The target was the catalytic subunit of a bacterial molybdopterin synthase, an enzyme of molybdenum cofactor biosynthesis. Its site spanned strands, loops and helices, with two tryptophans, a tyrosine and a methionine among charged side chains.

Target sequence: MRVRVQREDFDPGAEIAALTDGRTDIGAVVSFTGLVRARNEAAGVAAMTLEHYPGMTERELERIVAQAEDRWPLQGVRVIHRYGTLYPGDRIVLVVTASAHRAAAFEAADFLMDYLKTRAPFWKLEDREDGQTWVAARDSDDTAAERWRNTPPESA

Starting minibinder, 93 residues: NEAEEVVEEIVEYVSETTDDEEVIRLAEELAEEAAKLIEERSGADDPEEKAYLFNQVQREIMAKHSDKVLKLRNKDKEIFYKVIFMLYEYVLR

A model of the two together, with the target as the first chain:
């Protein structure tokens, strides 16, 4: 299954193996793992909670993956995104792309992350000593995603 | 119009699901603003651009009305996310 939204942790190595096992048409695999970082703030941020509406989130992730598959010659894609309460150091998101060609695998992974950060519907709450607050979207994420909107990728 | 119809559908759902007057009021207020923004900005037929529009609207609502959004979510999380989903479906129409 190319897209999973789940509370449970995942194993990047197992996912790479599942994509590549028995295949001889893959020349490159790129994997990105996003982790929760410790915050710099004096307020002592202990956890981040990610919420989503089941079905809706998966639909949008599938749409994003379908775009990557349309733009690059990919032999495999895996996107796993966690939800729930996560602590610094926890894995949060996995993107794996497999292609015959290194450039396609790298570019597709970069596209998937840029689009996930700006289009996947997750709601982030920070748990602080003084209560919960919503995590604001960042303008730099929107800027990173803009490069993909009007420039179709190379066809295979 | 379609924005008014969607808000009516949302208020009907919420009113049938809870008798908490504050939940109903918050849901209506947030849905009205969200539906208005969607209507003002809609025009794309591409599903990816519609999904982007929805995400931008919900982010704007969260930024402008952070306390109301958090209060609604904390009072009834299931209603909160169902309302979001109903607005998402509206964008896709």
């Amino acid at each position: 299954m190319r897209v999973r939204v789940q509370r449970e942790d995942f194993d990047p190595g197992a996912e790479i193996a599942a994509l590549t096992d028995g295949r001889t048409d893959i020349g490159a695999v790129v994997s990105f793992t996003g982790l929760v970082r410790a915050r710099n703030e004096a307020a002592g941020v202990a956890a981040m909670t990610l919420e989503h509406y089941p079905g809706m989130t998966e639909r949008e992730l599938e749409r994003i993956v379908a775009q990557a598959e349309d733009r690059w010659p990919l032999q495999g894609v895996r996107v796993i995104h966690r939800y729930g309460t996560l602590y610094p150091g926890d894995r949060i998101v996995l993107v794996v792309t497999a292609s015959a060609h290194r450039a396609a695998a790298f570019e597709a992974a970069d596209f998937l992350m840029d689009y996930l950060k700006t289009r996947a519907p997750f709601w982030k709450l920070e748990d602080r000593e003084d209560g919960q607050t919503w995590v604001a979207a960042r303008d730099s994420d929107d800027t990173a995603a803009e490069r993909w909107r009007n420039t179709p990728p190379e066809s295979a | 119009n379609e924005a008014e119809e969607v808000v009516e559908e949302i208020v009907e759902y919420v009113s049938e699901t809870t008798d908490d007057e504050e939940v109903i009021r918050l849901a209506e207020e947030l849905a009205e603003e969200a539906a208005k923004l969607i209507e003002e900005r809609s025009g794309a037929d591409d599903p990816e651009e519609k999904a982007y529009l929805f995400n931008q609207v919900q982010r704007e609502i969260m930024a402008k009305h952070s306390d109301k959004v958090l209060k609604l979510r904390n009072k009834d999380k299931e209603i909160f996310y169902k309302v979001i989903f109903m607005l998402y479906e509206y964008v896709l129409r």

All structures and changes in binding described here were computational predictions rather than observations.

## Trial 1: Leu70 and Lys77

The binder substitutions p.Leu70Glu and p.Lys77Glu together underperformed the starting design in silico. Leu70 on helix 4 had rested against target Trp134, which glutamate only grazed, and position 77 on helix 5 lost its salt bridge to target Glu51. Negative charge probably suited neither neighbour.

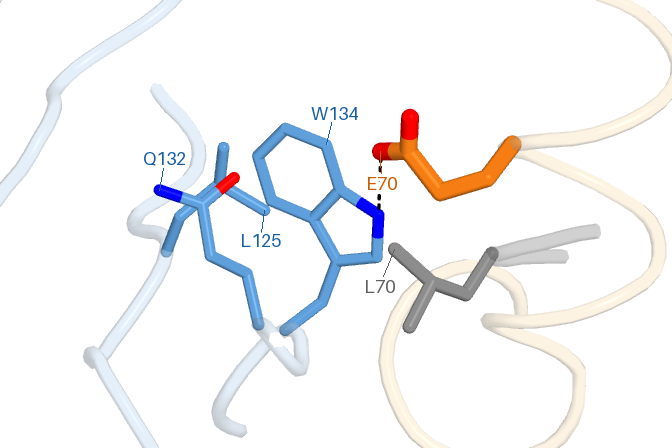
Binder p.Leu70Glu, old side chain gray and new orange, with target Leu125, Gln132 and Trp134 in blue. The close-ups each come from a single predicted structure, whose polar contacts are dashed; the text follows the consensus of the predictions, so the two can differ.

## Trial 2: Phe80 and Phe85

Pairing p.Phe80Gln with p.Phe85Trp on helix 5 also underperformed in silico. Glutamine gave up the packing against target Trp134. The bulkier tryptophan kept target Met56 but exchanged Tyr53 for Gly55, so both positions lost an aromatic partner.

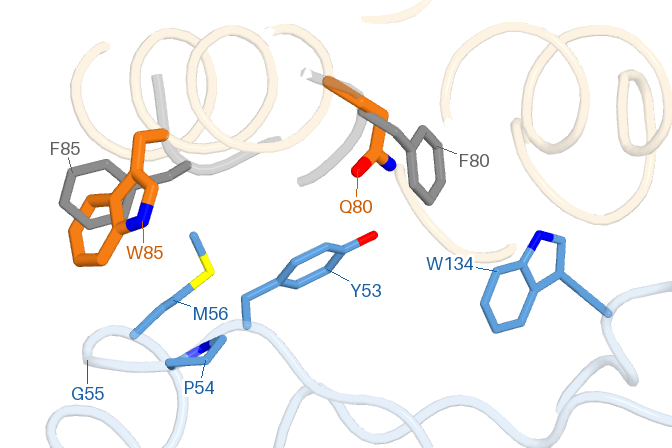
Binder p.Phe80Gln and p.Phe85Trp with target Tyr53, Met56 and Trp134.

## Trial 3: Ala51 and Arg73

With p.Ala51Val and p.Arg73Gln, the design underperformed severely in silico. Ala51 had just brushed target Glu60, while Arg73 had paired with target Glu51 and lain against Trp134. The variant could not be placed reliably on the target, leaving no new contacts to interpret.

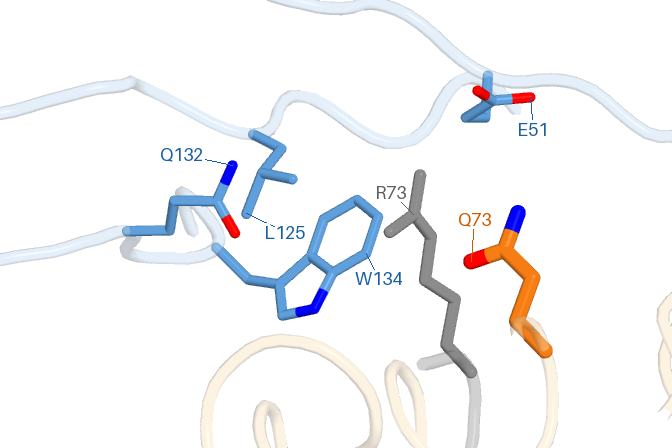
Binder p.Arg73Gln with target Glu51 and Trp134.

## Trial 4: Glu48 and Glu49

In silico, p.Glu48Asp with p.Glu49Pro underperformed the start. Aspartate kept the salt bridge to target Arg119 but lost glutamate's packing. Proline removed a salt bridge to target Arg149, although binder Asp46 picked one up, and it may have disturbed the beginning of helix 3.

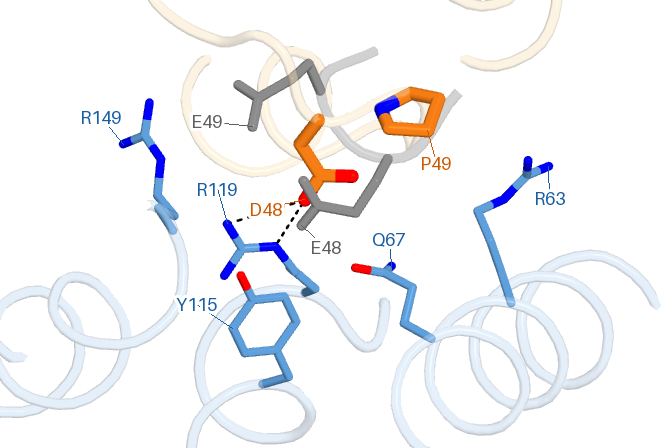
Binder p.Glu48Asp and p.Glu49Pro with target Arg63, Arg119 and Arg149.

## Trial 5: Glu48 and Tyr52

The helix 3 pair p.Glu48Val and p.Tyr52Ile underperformed in silico. Valine still touched target Tyr115 and Arg119 but could not form the salt bridge. Isoleucine kept tyrosine's partners, target Arg119 and Arg149, suggesting that hydrocarbon contact alone served this basic patch less well.

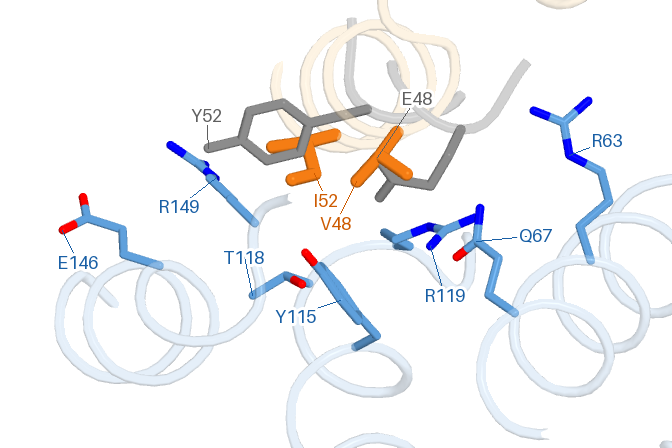
Binder p.Glu48Val and p.Tyr52Ile with target Tyr115, Arg119 and Arg149.

## Trial 6: Phe54 and Glu89

A variant carrying p.Phe54Leu and p.Glu89Pro underperformed in silico. Leucine lost the ring's contact with target Met56. Proline met target Tyr53 but gave up a salt bridge to target Arg59 and, lacking a backbone amide hydrogen, may have strained helix 5.

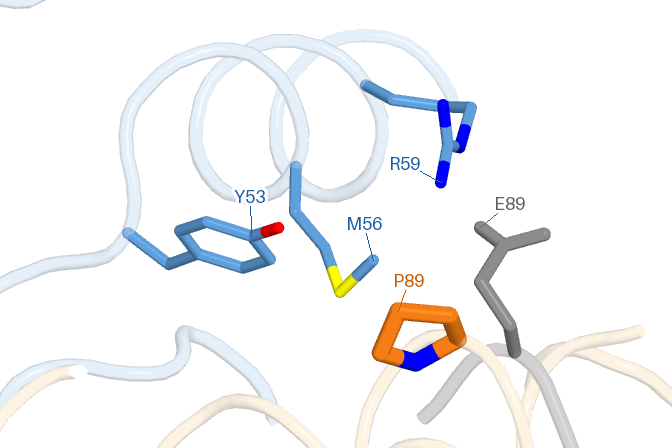
Binder p.Glu89Pro with target Tyr53, Met56 and Arg59.

## Trial 7: Glu48 and Ile84

Together, p.Glu48Asp and p.Ile84Met outperformed the start in silico, and both entered the running best. Aspartate retained glutamate's contacts and added hydrogen bonds to target Gln67 and Tyr115, while methionine, like isoleucine, lay against target Trp123. The same aspartate had lacked those bonds in trial 4, so its value may have depended on context, and neither substitution could take sole credit.

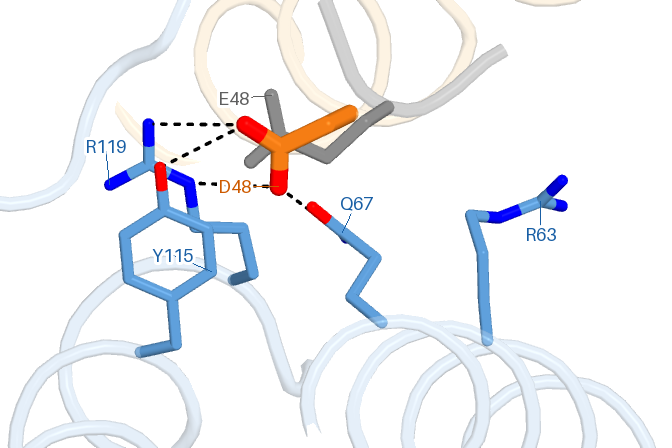
Binder p.Glu48Asp with target Gln67, Tyr115 and Arg119.

## Trial 8: Arg73

Alone, p.Arg73Lys underperformed the new running best in silico. Lysine preserved the salt bridge to target Glu51 but leaned on target Trp123 instead of Leu125 and Trp134. Charge was apparently not enough, and arginine's flat guanidinium group probably fitted that surface better.

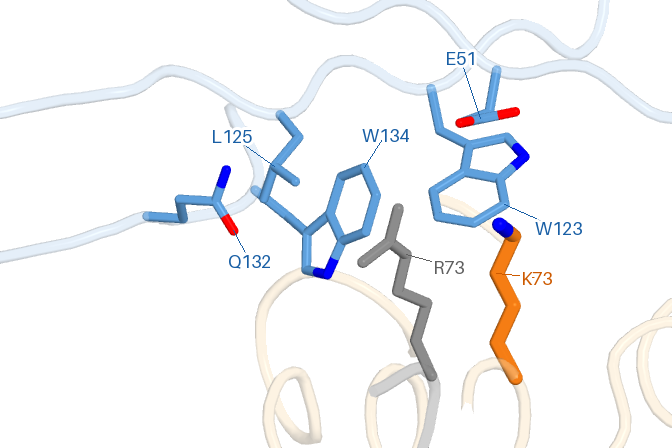
Binder p.Arg73Lys with target Glu51, Trp123, Leu125 and Trp134.

## Trial 9: Pro47 and Gln58

The combination of p.Pro47Asp and p.Gln58Leu underperformed in silico. Aspartate added a salt bridge to target Arg63, whereas leucine stayed against target Trp123 without glutamine's hydrogen bond. Losing that bond, or proline's rigidity early in helix 3, may have outweighed the new charge pair.

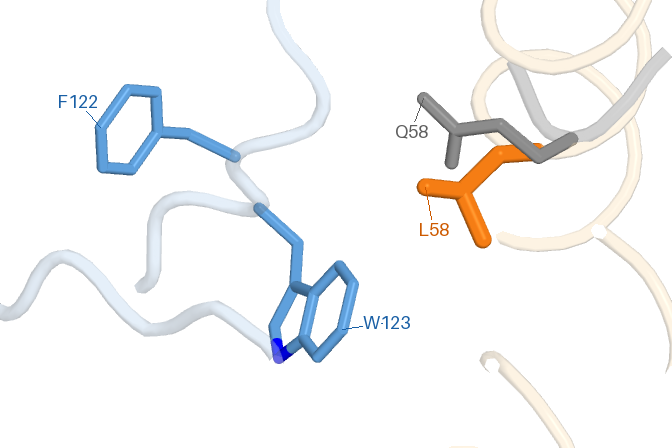
Binder p.Gln58Leu with target Phe122 and Trp123.

## Trial 10: Phe85

The single substitution p.Phe85Thr underperformed by a wide margin in silico. Phenylalanine had covered target Tyr53 and Met56, which the small, polar threonine scarcely reached. Since tryptophan had also lost target Tyr53 in trial 2, this patch seemed to select for shape as well as bulk.

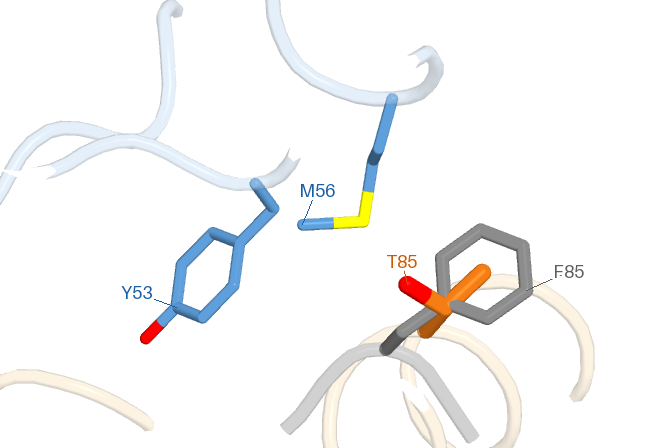
Binder p.Phe85Thr with target Tyr53 and Met56.

## Trial 11: Tyr52 and Glu89

After p.Tyr52Gln and p.Glu89Leu, the design underperformed in silico. Tyrosine had spread across target Thr118, Arg119, Asp142 and Arg149; glutamine hydrogen-bonded to both arginines but packed only against Arg119. Leucine lost the salt bridge to target Arg59 and found no lasting partner. Either loss could have mattered.

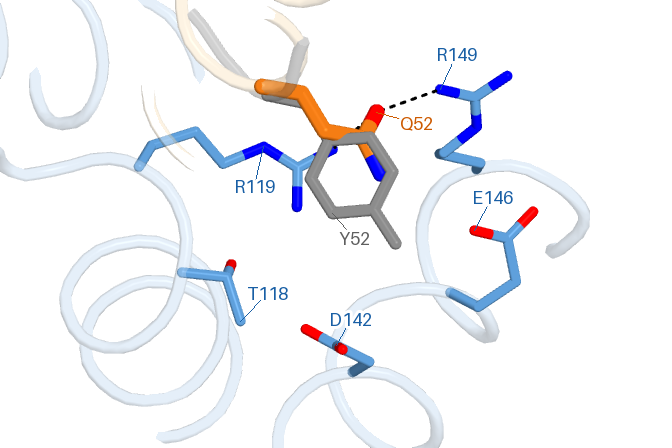
Binder p.Tyr52Gln with target Thr118, Arg119, Asp142 and Arg149.

## Trial 12: Asp45 and Tyr81

Next, p.Asp45Glu with p.Tyr81Glu underperformed in silico. Loop position 45 had no stable target contact in either form. Tyr81 had hydrogen-bonded to target Glu51 and packed against it and Trp123, whereas glutamate met only target Pro54, making this the likelier cause.

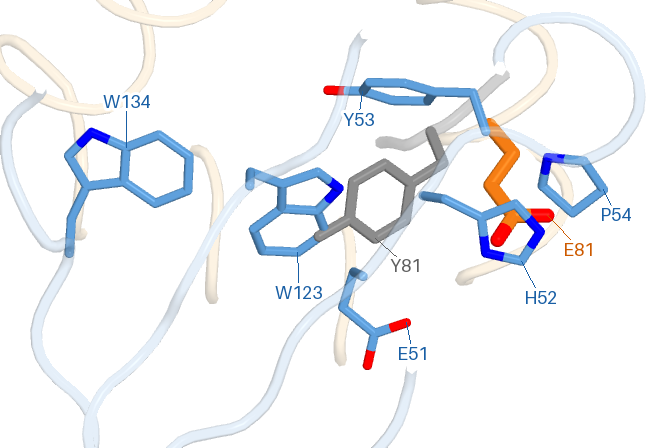
Binder p.Tyr81Glu with target Glu51, Pro54 and Trp123.

## Trial 13: Asn55

By itself, p.Asn55Gly underperformed in silico. Asparagine had rested on target Thr118 and hydrogen-bonded to its backbone, and glycine did neither. Its flexibility may also have loosened helix 3.

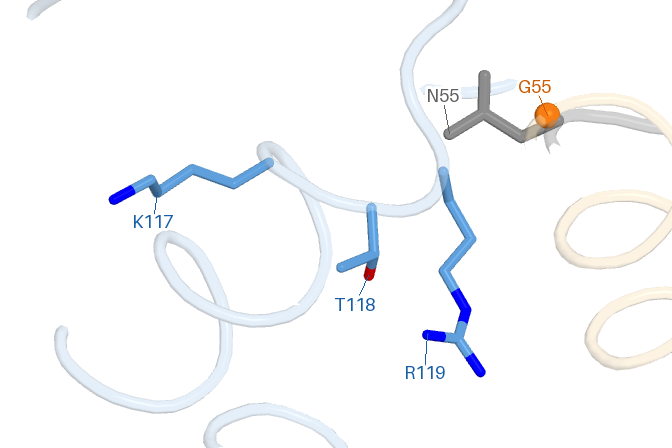
Binder p.Asn55Gly with target Lys117, Thr118 and Arg119.

## Trial 14: Met62 and Ser66

The pair p.Met62Leu and p.Ser66Asn outperformed the running best in silico and was carried forward. Leucine kept methionine's contacts with target Trp123 and Trp134. Where serine had hardly reached Trp134, asparagine packed against it and hydrogen-bonded to the target backbone at Gln132 and Trp134. That longer reach plausibly helped, although it was not tested alone, and the gain came despite binder Asp48 losing its salt bridge to target Arg119.

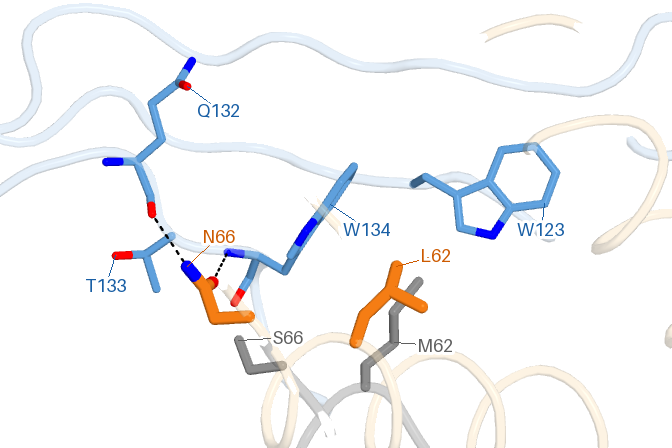
Binder p.Met62Leu and p.Ser66Asn with target Trp123, Gln132 and Trp134.

## Trial 15: Tyr81

Against this running best, p.Tyr81Leu underperformed heavily in silico. Leucine held on to target Trp123 but lost the packing against target Glu51 and Tyr53 and the hydrogen bond to Glu51. A hydrophobic side chain apparently could not replace the ring and hydroxyl together.

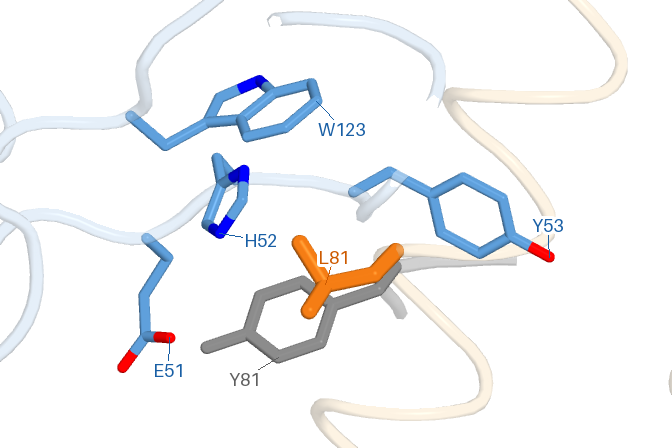
Binder p.Tyr81Leu with target Glu51, Tyr53 and Trp123.

## Trial 16: Tyr52 and Tyr81

Combining p.Tyr52Ala with p.Tyr81Leu likewise underperformed greatly in silico. Alanine kept only target Arg119, losing Thr118 and the hydrogen bond to Asp142. Leucine now touched target Glu51, His52 and Trp123, still without a hydrogen bond. Because p.Tyr81Leu alone had caused a large predicted loss, alanine's share was unclear.

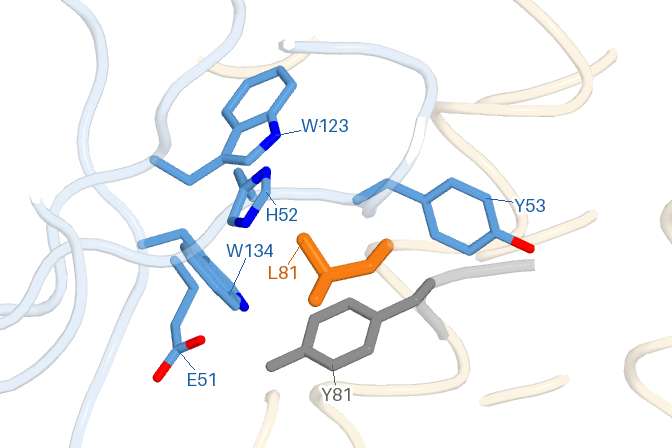
Binder p.Tyr81Leu with target Glu51, His52 and Trp123.

## Trial 17: Phe54

In silico, p.Phe54Tyr outperformed the running best and was kept. The ring stayed against target Pro121 and gained a hydrogen bond to target Trp123, while binder Gln58 switched from hydrogen bonding with that tryptophan to packing against it. The hydroxyl probably helped by adding a polar contact without sacrificing the ring's fit.

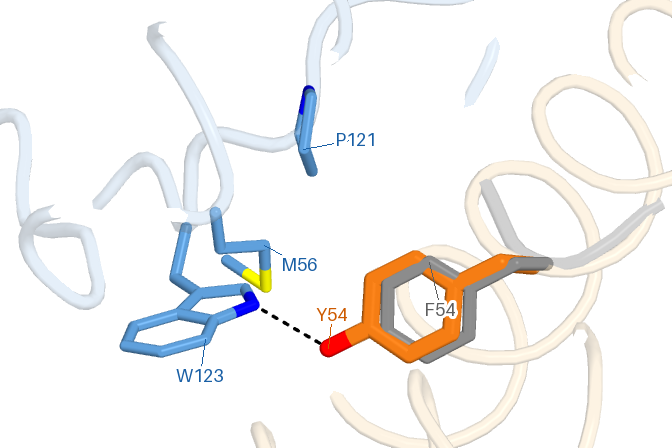
Binder p.Phe54Tyr with target Met56, Pro121 and Trp123.

## The resulting design

The overall best came from trial 17 and far outperformed the start in silico. It carried p.Glu48Asp, p.Phe54Tyr, p.Met62Leu, p.Ser66Asn and p.Ile84Met, and its interface was predicted with confidence.

Final sequence: NEAEEVVEEIVEYVSETTDDEEVIRLAEELAEEAAKLIEERSGADDPDEKAYLYNQVQREILAKHNDKVLKLRNKDKEIFYKVMFMLYEYVLR

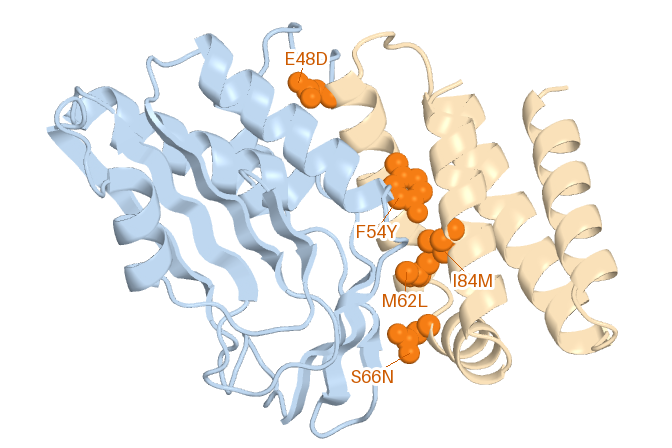
The whole final complex, target pale blue and binder pale orange, with substituted side chains as orange spheres.

The predictions favored hydrophobic cover over target Trp123 and Trp134, supplied by binder Leu62, Val69, Leu70, Phe80 and Met84, with binder Phe85 against target Tyr53 and Met56. Around that core they favored side chains that both packed and made polar bonds: binder Arg73 and Tyr81 at target Glu51, binder Tyr54 at target Pro121 and Trp123, and binder Tyr52 at target Asp142. The binder amides Asn55, Gln58 and Asn66 engaged the target backbone, and acidic residues at binder positions 48 and 49 faced the region around target Arg119.

Single substitutions gave the clearest support for binder Tyr54, Asn55, Arg73, Tyr81 and Phe85. The predictions most strongly disfavored exchanging the rings at 81 and 85 for leucine and threonine, respectively, and also disfavored glycine at 55 and lysine at 73. Less certainly, since these changes came in pairs, they argued against new prolines in the interface helices, acids at 70 and 77, and hydrophobic replacements for the binder's salt-bridging glutamates.